Side-chain substitutions in an antibody Fv modeled against a DUF4287 protein

The target was a DUF4287 domain-containing protein from Larkinella terrae. The site was a mostly helical surface bearing both hydrophobic and charged side chains. All structures and binding effects were computed, and none was tested experimentally.

Target: MSFQAYIDNIEKKTGKKPDDFKQLATAKGLLKPGVKAGAIVAWLKEDFDLGHGHAMAIYKVFKDDGLL

Starting Fv: VH: EVQLVQSGAEVKKPGESLKISCKGSGYTFTDASISWVRQMPGKGLEWMGFIIPAFDLTNYAPSFQGQVTISADKSISTAYLQWSSLKASDTAMYYCARGYLIDRFYVMDSWGQGTLVTVSS VL: DIQMTQSPSSLSASVGDRVTITCRASQSIRKELAWYQQKPGKAPKLLIYAASSLESGVPSRFSGSGSGTDFTLTISSLQPEDFATYYCQQYLSLPLTFGQGTKVEIK

Modelled complex:
Amino acid sequence: MSFQAYIDNIEKKTGKKPDDFKQLATAKGLLKPGVKAGAIVAWLKEDFDLGHGHAMAIYKVFKDDGLL
Amino acid sequence: EVQLVQSGAEVKKPGESLKISCKGSGYTFTDASISWVRQMPGKGLEWMGFIIPAFDLTNYAPSFQGQVTISADKSISTAYLQWSSLKASDTAMYYCARGYLIDRFYVMDSWGQGTLVTVSS
Amino acid sequence: DIQMTQSPSSLSASVGDRVTITCRASQSIRKELAWYQQKPGKAPKLLIYAASSLESGVPSRFSGSGSGTDFTLTISSLQPEDFATYYCQQYLSLPLTFGQGTKVEIK
């Protein structure tokens, strides 16, 4: 399964794209330098019922975009 | 049918470089993570870090950050563990292990046979 | 980091005994816990995931229980092939961490 397929499956499950998660994470104060993968994963699992693999895909987007 | 086959045992001197391999078969390599686990002689298991090949994303345990490099080549379904300068304290058994990404995150359900690395002067 | 502490460090038991191994997390890991068996000279083998779910092909004499910080692996009737070292592992957060292991010896 490609990285994009993980992103597509997240949208299928939650109705949300990576940019939507960026906006929601900003509102929660989770997009700051030094925020760890564990905090992002815990939030995504709790609020969106994402498994760790899907949550790590969103974390990668945040990291690659320089938001952490 | 899931198999992780590791490269053979190594005998090295301090200061030498080393790259060991772990080839996955019987599953789609990009559907899982590969962890590396150290076991020093007579000791327990230590998670060193993993790579998620589909994401090209690594994460290291703090004590191994900067000490080793974890990488993968998706085209040949192979993960690697690499040292630029071995120390005698690197003498250990090294396992690779497959972990699911979706439902049982970080559960190591298949393990390689291990690669014994001996570093002595 | 989440530390995992197993007890006992070792135990001796007879074939047919009920064996109990405990694992304690330094903070709640909910049910994100796995148990592994390692025989001498062999790679570890997954026994239990999600604290209590038995991996396919693992004998039913193995069971797991617990949630939060306290977890137990039970072997209901010890067999000669169960002589091994057992490790718990938390997978709630990175870094993944193992307990120090429990060696089960047959009297």

Numbering runs sequentially along each chain. Binder residues are marked VH or VL, and unmarked residues belong to the target. Each mutant was made from, and compared with, the best design so far, called the working design.

The first mutant combined VH Asp31Asn and VH Tyr106Arg. The aspartate had hydrogen-bonded to the Met1 backbone, and the tyrosine had grazed His52 and Met56. The pair appeared highly unfavorable to predicted binding. No reliable pose emerged, leaving the responsible substitution unidentified.

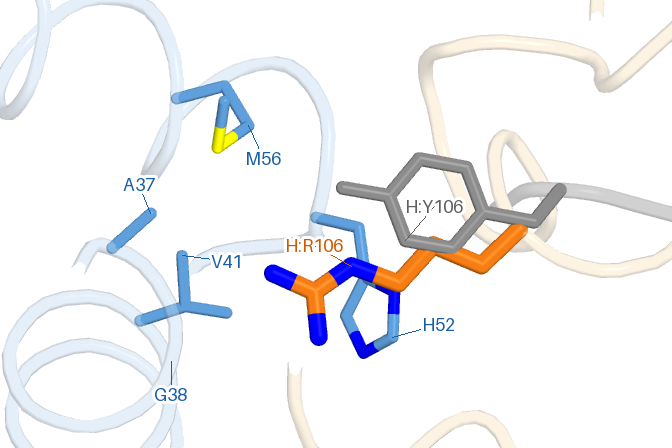
VH Tyr106Arg near Val41, His52 and Met56, with the old side chain gray, the new one orange and target residues blue. Here and below, any dashes link polar atoms that lie close in one sampled model; the text follows the consensus of the predictions, so the two can differ.

VH Phe105Tyr added a hydroxyl to a CDR-H3 ring lying against His52 and Gly53. Modeled engagement improved, and the mutant became the working design. The tyrosine made no stable contact, but the VH Thr58 backbone hydrogen-bonded to Lys63 and VL Asp1 formed a salt bridge with Lys36, suggesting an indirect benefit.

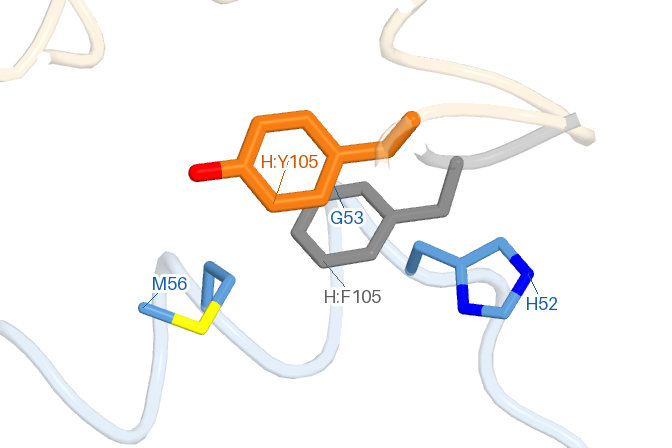
VH Phe105Tyr near His52, Gly53 and Met56.

VH Ile52Asp and VH Phe55Tyr altered CDR-H2, where the isoleucine touched Met56 and the phenylalanine contacted Phe3, Tyr6, Met56, Ala57 and Lys60. Predicted binding dropped sharply. The complex could not be modeled with confidence, perhaps because polar groups were costly to bury in this largely hydrophobic patch.

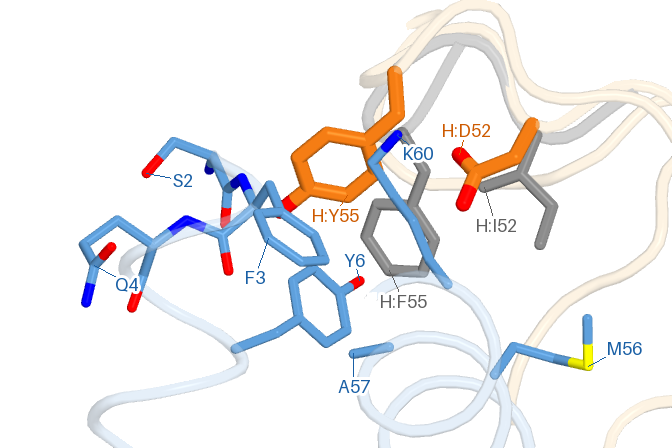
VH Ile52Asp and VH Phe55Tyr superposed on the earlier pose, near Phe3, Tyr6 and Met56.

VL Arg30Ala and VL Leu94Thr replaced side chains resting on Glu46 and Met56, respectively. The pair hurt computed binding. The Fv adopted another pose, with the alanine free of the target and the threonine hydrogen-bonding to Lys17 and Asp20. The larger residues may have helped anchor the original orientation.

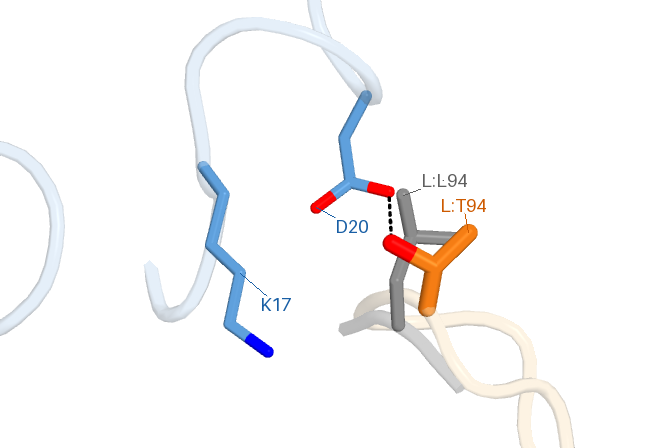
VL Leu94Thr near Lys17 and Asp20, with the earlier binder superposed on the new pose.

VH Tyr105Asn and VH Tyr106Phe changed neighboring rings, the first without a lasting contact and the second brushing His52. Together they seemed unfavorable to modeled binding. The phenylalanine packed against His52 and the asparagine stayed unengaged, while the bond from VH Thr58 to Lys63 disappeared, possibly through a small shift of the Fv.

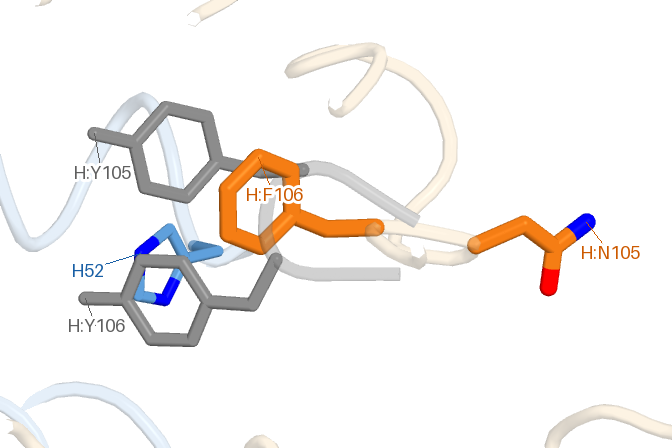
VH Tyr105Asn and VH Tyr106Phe near His52, with the earlier binder superposed on the new pose.

VH Phe55Glu replaced the ring seated among Phe3, Tyr6, Met56, Ala57 and Lys60. Predicted engagement was greatly reduced. No dependable pose was found, suggesting that any attraction to Lys60 could not offset burying a carboxylate and losing aromatic packing.

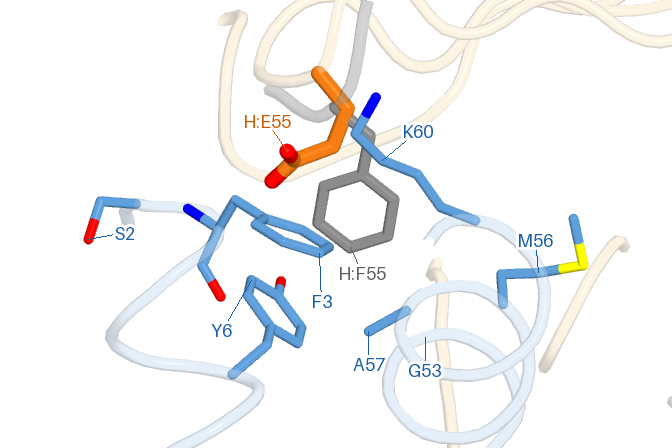
VH Phe55Glu superposed on the earlier pose, near Phe3, Tyr6, Met56 and Lys60.

VH Leu57Asp changed a residue lying against Tyr59, Lys60 and Lys63. Computed binding fell steeply. The placement of the Fv became uncertain despite the nearby lysines, perhaps because the aspartate shed water without finding a well-placed partner.

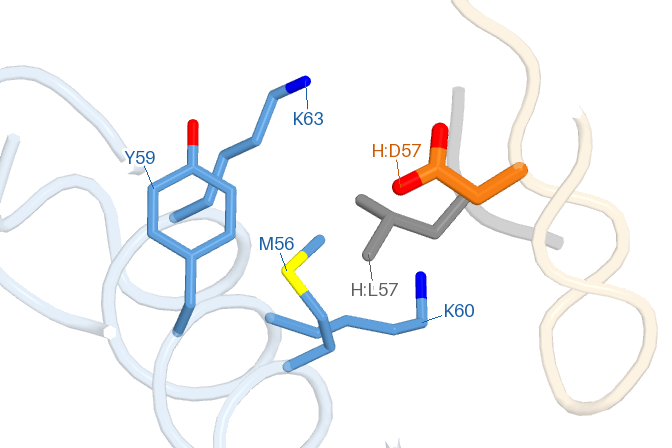
VH Leu57Asp near Tyr59, Lys60 and Lys63.

VH Gly99Ile and VH Tyr106Asp altered CDR-H3, where the glycine had no regular contact and the tyrosine skimmed His52. The pair helped predicted binding greatly and was carried forward. The isoleucine packed on His52, while the aspartate formed a salt bridge with Lys45, contacted Gly51 and hydrogen-bonded to the His52 backbone and side chain. VH Thr30 gained bonds to Met1 and Tyr6, although the links to Lys63 and Lys36 were lost. The short carboxylate probably suited the charge and hydrogen-bond donors clustered here.

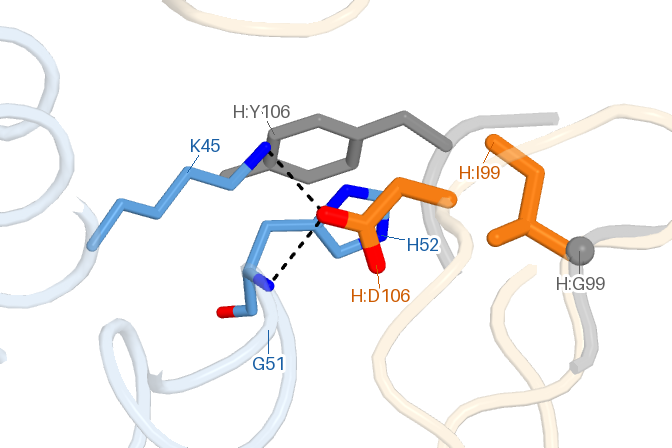
VH Gly99Ile and VH Tyr106Asp near Lys45, Gly51 and His52, with the earlier binder superposed on the new pose.

VH Asp106Tyr reverted only the residue engaging Lys45, Gly51 and His52. This appeared strongly unfavorable to predicted binding. Tyrosine touched the same residues and kept the bond to the His52 backbone, but lacked the salt bridge and the bond to the His52 side chain. VH Arg104 also ceased packing on Asp49. The aspartate therefore mattered in its own right, probably through its charge.

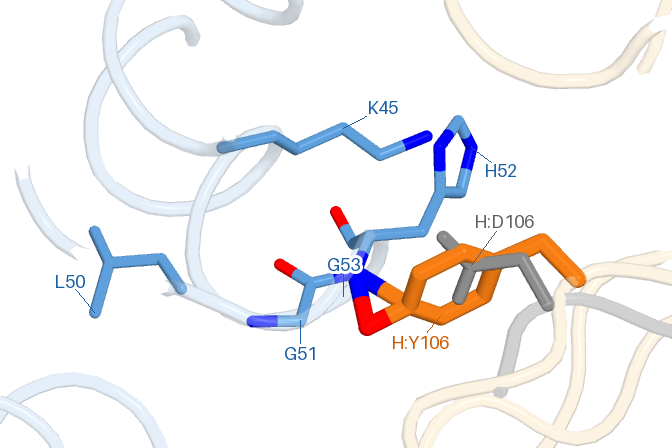
VH Asp106Tyr near Lys45, Gly51 and His52.

VH Thr30Ile and VH Asp31Leu replaced two CDR-H1 side chains hydrogen-bonded to the Met1 backbone. Modeled engagement was reduced. Both new residues packed against Met1 instead, and VH Ile102 lost contact with Tyr6. Nonpolar contact apparently compensated poorly for hydrogen bonds at the exposed terminus.

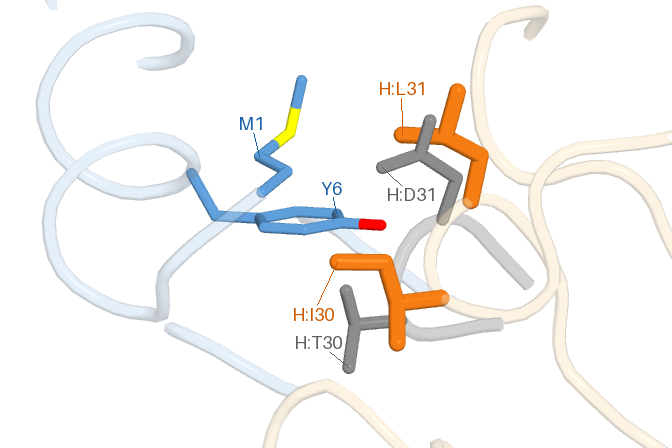
VH Thr30Ile and VH Asp31Leu near Met1 and Tyr6.

VH Ser33Met and VH Ile99Leu changed residues that touched His52, the serine only marginally. Predicted binding dropped markedly. The methionine and VL Leu94 now packed on His52, but the new leucine disengaged and VH Phe55 left Gly53. Crowding around the histidine was possible, though the contacts did not explain so large a loss.

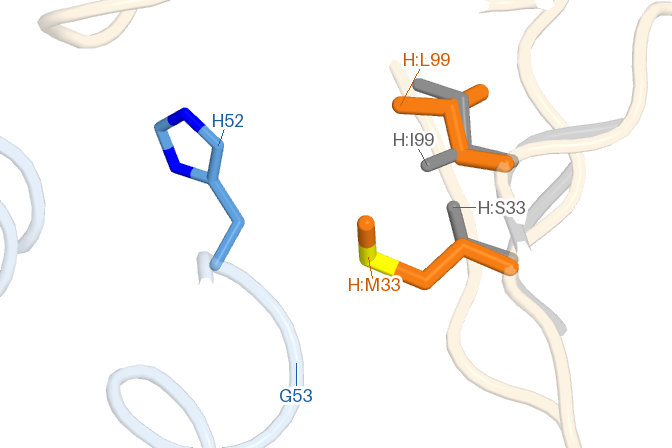
VH Ser33Met and VH Ile99Leu near His52 and Gly53.

VH Leu57Gly and VL Tyr91Thr shortened a leucine now resting on Met56 and a tyrosine whose backbone hydrogen-bonded to Lys45. The pair helped computed binding and entered the working design. The glycine made no persistent contact, while the threonine backbone bonded to both Lys45 and His52. VH Arg104 gained a backbone bond to Lys45, despite their like charges, and VL Arg30 bonded to the Glu46 backbone. VH Phe50 and VH Ile99 lost packing on His52. Reduced bulk may have let the loops settle differently, but neither substitution was tested alone.

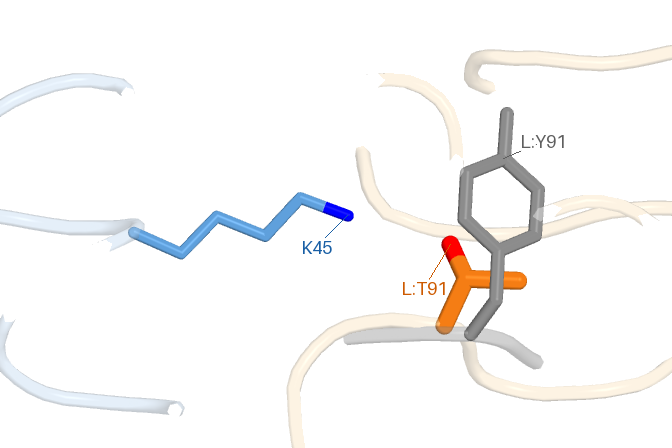
VL Tyr91Thr near Lys45.

VH Thr30Arg and VH Asp106Tyr changed the threonine bonded to Met1 and Tyr6 and the aspartate paired with Lys45. The combination seemed very unfavorable to modeled binding. The Fv moved to another surface, with the tyrosine on Leu24 and the arginine grazing Thr26, Lys32 and Pro33, consistent with the loss of polar anchors.

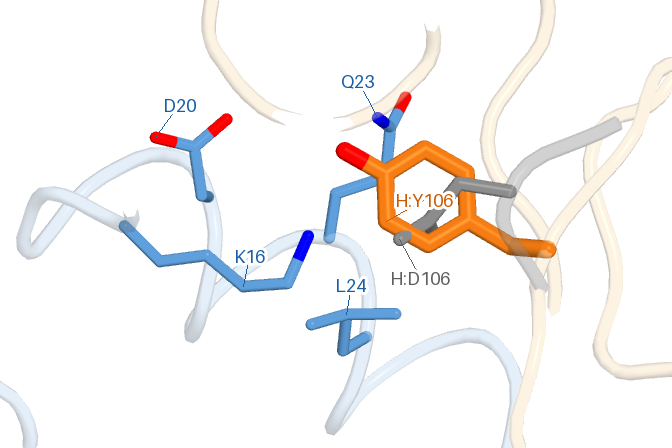
VH Asp106Tyr near Asp20, Gln23 and Leu24, with the earlier binder superposed on the new pose.

VH Asp106Ser and VL Leu92Phe replaced that same aspartate and a leucine lying across Ala42, Lys45 and Glu46. Predicted engagement was far lower. No trustworthy pose remained. Serine could not supply the salt bridge, and the added ring may have fitted poorly against the helix.

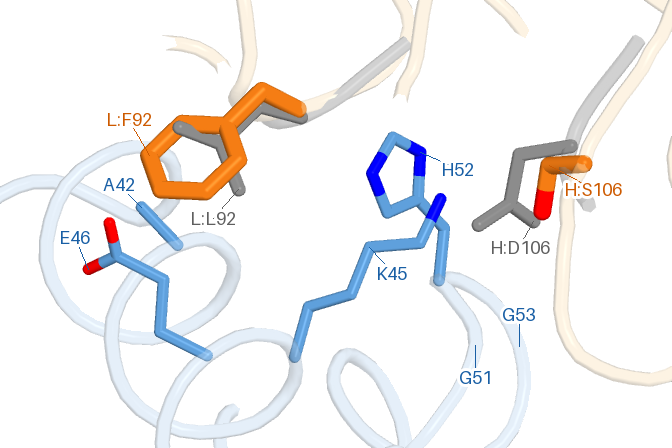
VH Asp106Ser and VL Leu92Phe superposed on the earlier pose, near Ala42, Lys45, Glu46 and His52.

VH Ile52Ala and VH Phe55Leu reduced the two CDR-H2 side chains at the patch around Met56. Computed binding fell substantially. The alanine lost Met56, and the leucine kept Phe3, Tyr6, Met56 and Ala57 but missed Lys60. VH Leu101 also left Tyr6, and VH Asp31 lost its bond to Met1. The patch apparently required volume as well as hydrophobicity.

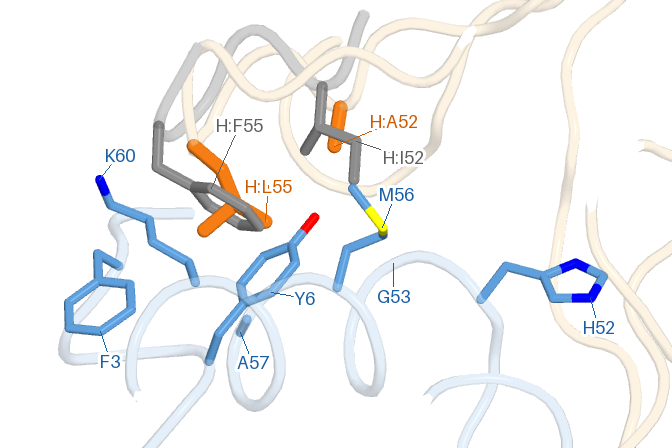
VH Ile52Ala and VH Phe55Leu near Phe3, Tyr6, Met56 and Lys60.

VH Thr30Trp and VL Glu32Ser replaced the threonine bonded to Met1 and Tyr6 and a glutamate salt-bridged to Lys45. The pair severely hurt predicted binding. The tryptophan kept only the backbone bond to Tyr6, the serine was disengaged, and VH Asp31 and VH Ile102 lost Met1. Weakening two separate polar anchors probably accounted for the decline.

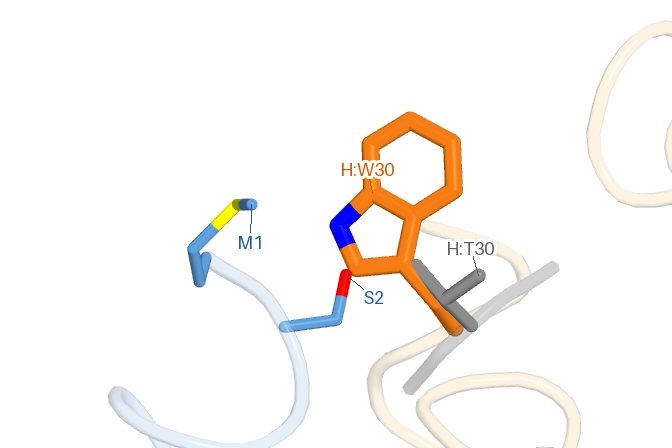
VH Thr30Trp near Met1 and Ser2.

The best design overall carried VH Leu57Gly, VH Gly99Ile, VH Phe105Tyr, VH Tyr106Asp and VL Tyr91Thr. Its interface was modeled confidently, and its predicted binding was far better than that of the starting Fv.

Final Fv: VH: EVQLVQSGAEVKKPGESLKISCKGSGYTFTDASISWVRQMPGKGLEWMGFIIPAFDGTNYAPSFQGQVTISADKSISTAYLQWSSLKASDTAMYYCARIYLIDRYDVMDSWGQGTLVTVSS VL: DIQMTQSPSSLSASVGDRVTITCRASQSIRKELAWYQQKPGKAPKLLIYAASSLESGVPSRFSGSGSGTDFTLTISSLQPEDFATYYCQQTLSLPLTFGQGTKVEIK

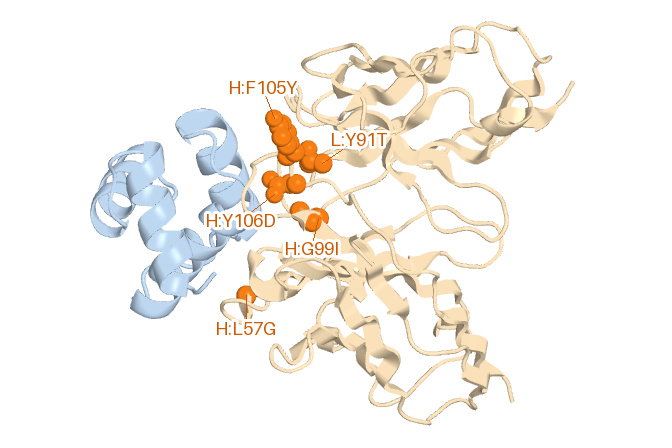
The final complex, with the target pale blue, the binder pale orange and side chains differing from the start as orange spheres.

The predictions favored acidic side chains at Lys45, supplied by VH Asp106 and, on less direct evidence, VL Glu32. They favored large nonpolar residues, VH Phe55 and VH Ile52, against the patch formed by Phe3, Tyr6, Met56 and Ala57, and small hydrogen-bonding residues, VH Thr30 and VH Asp31, at Met1. VL Arg30, VL Leu92 and VL Leu94 completed the modeled interface along Val41 to Glu46 and at Met56, and small residues at VH 57 and VL 91 were favored as a pair. The models disfavored replacing VH Asp106, placing carboxylates at VH 55 or VH 57, shrinking VH 52 and VH 55 together, and trading the hydrogen bonds at Met1 for hydrophobic bulk.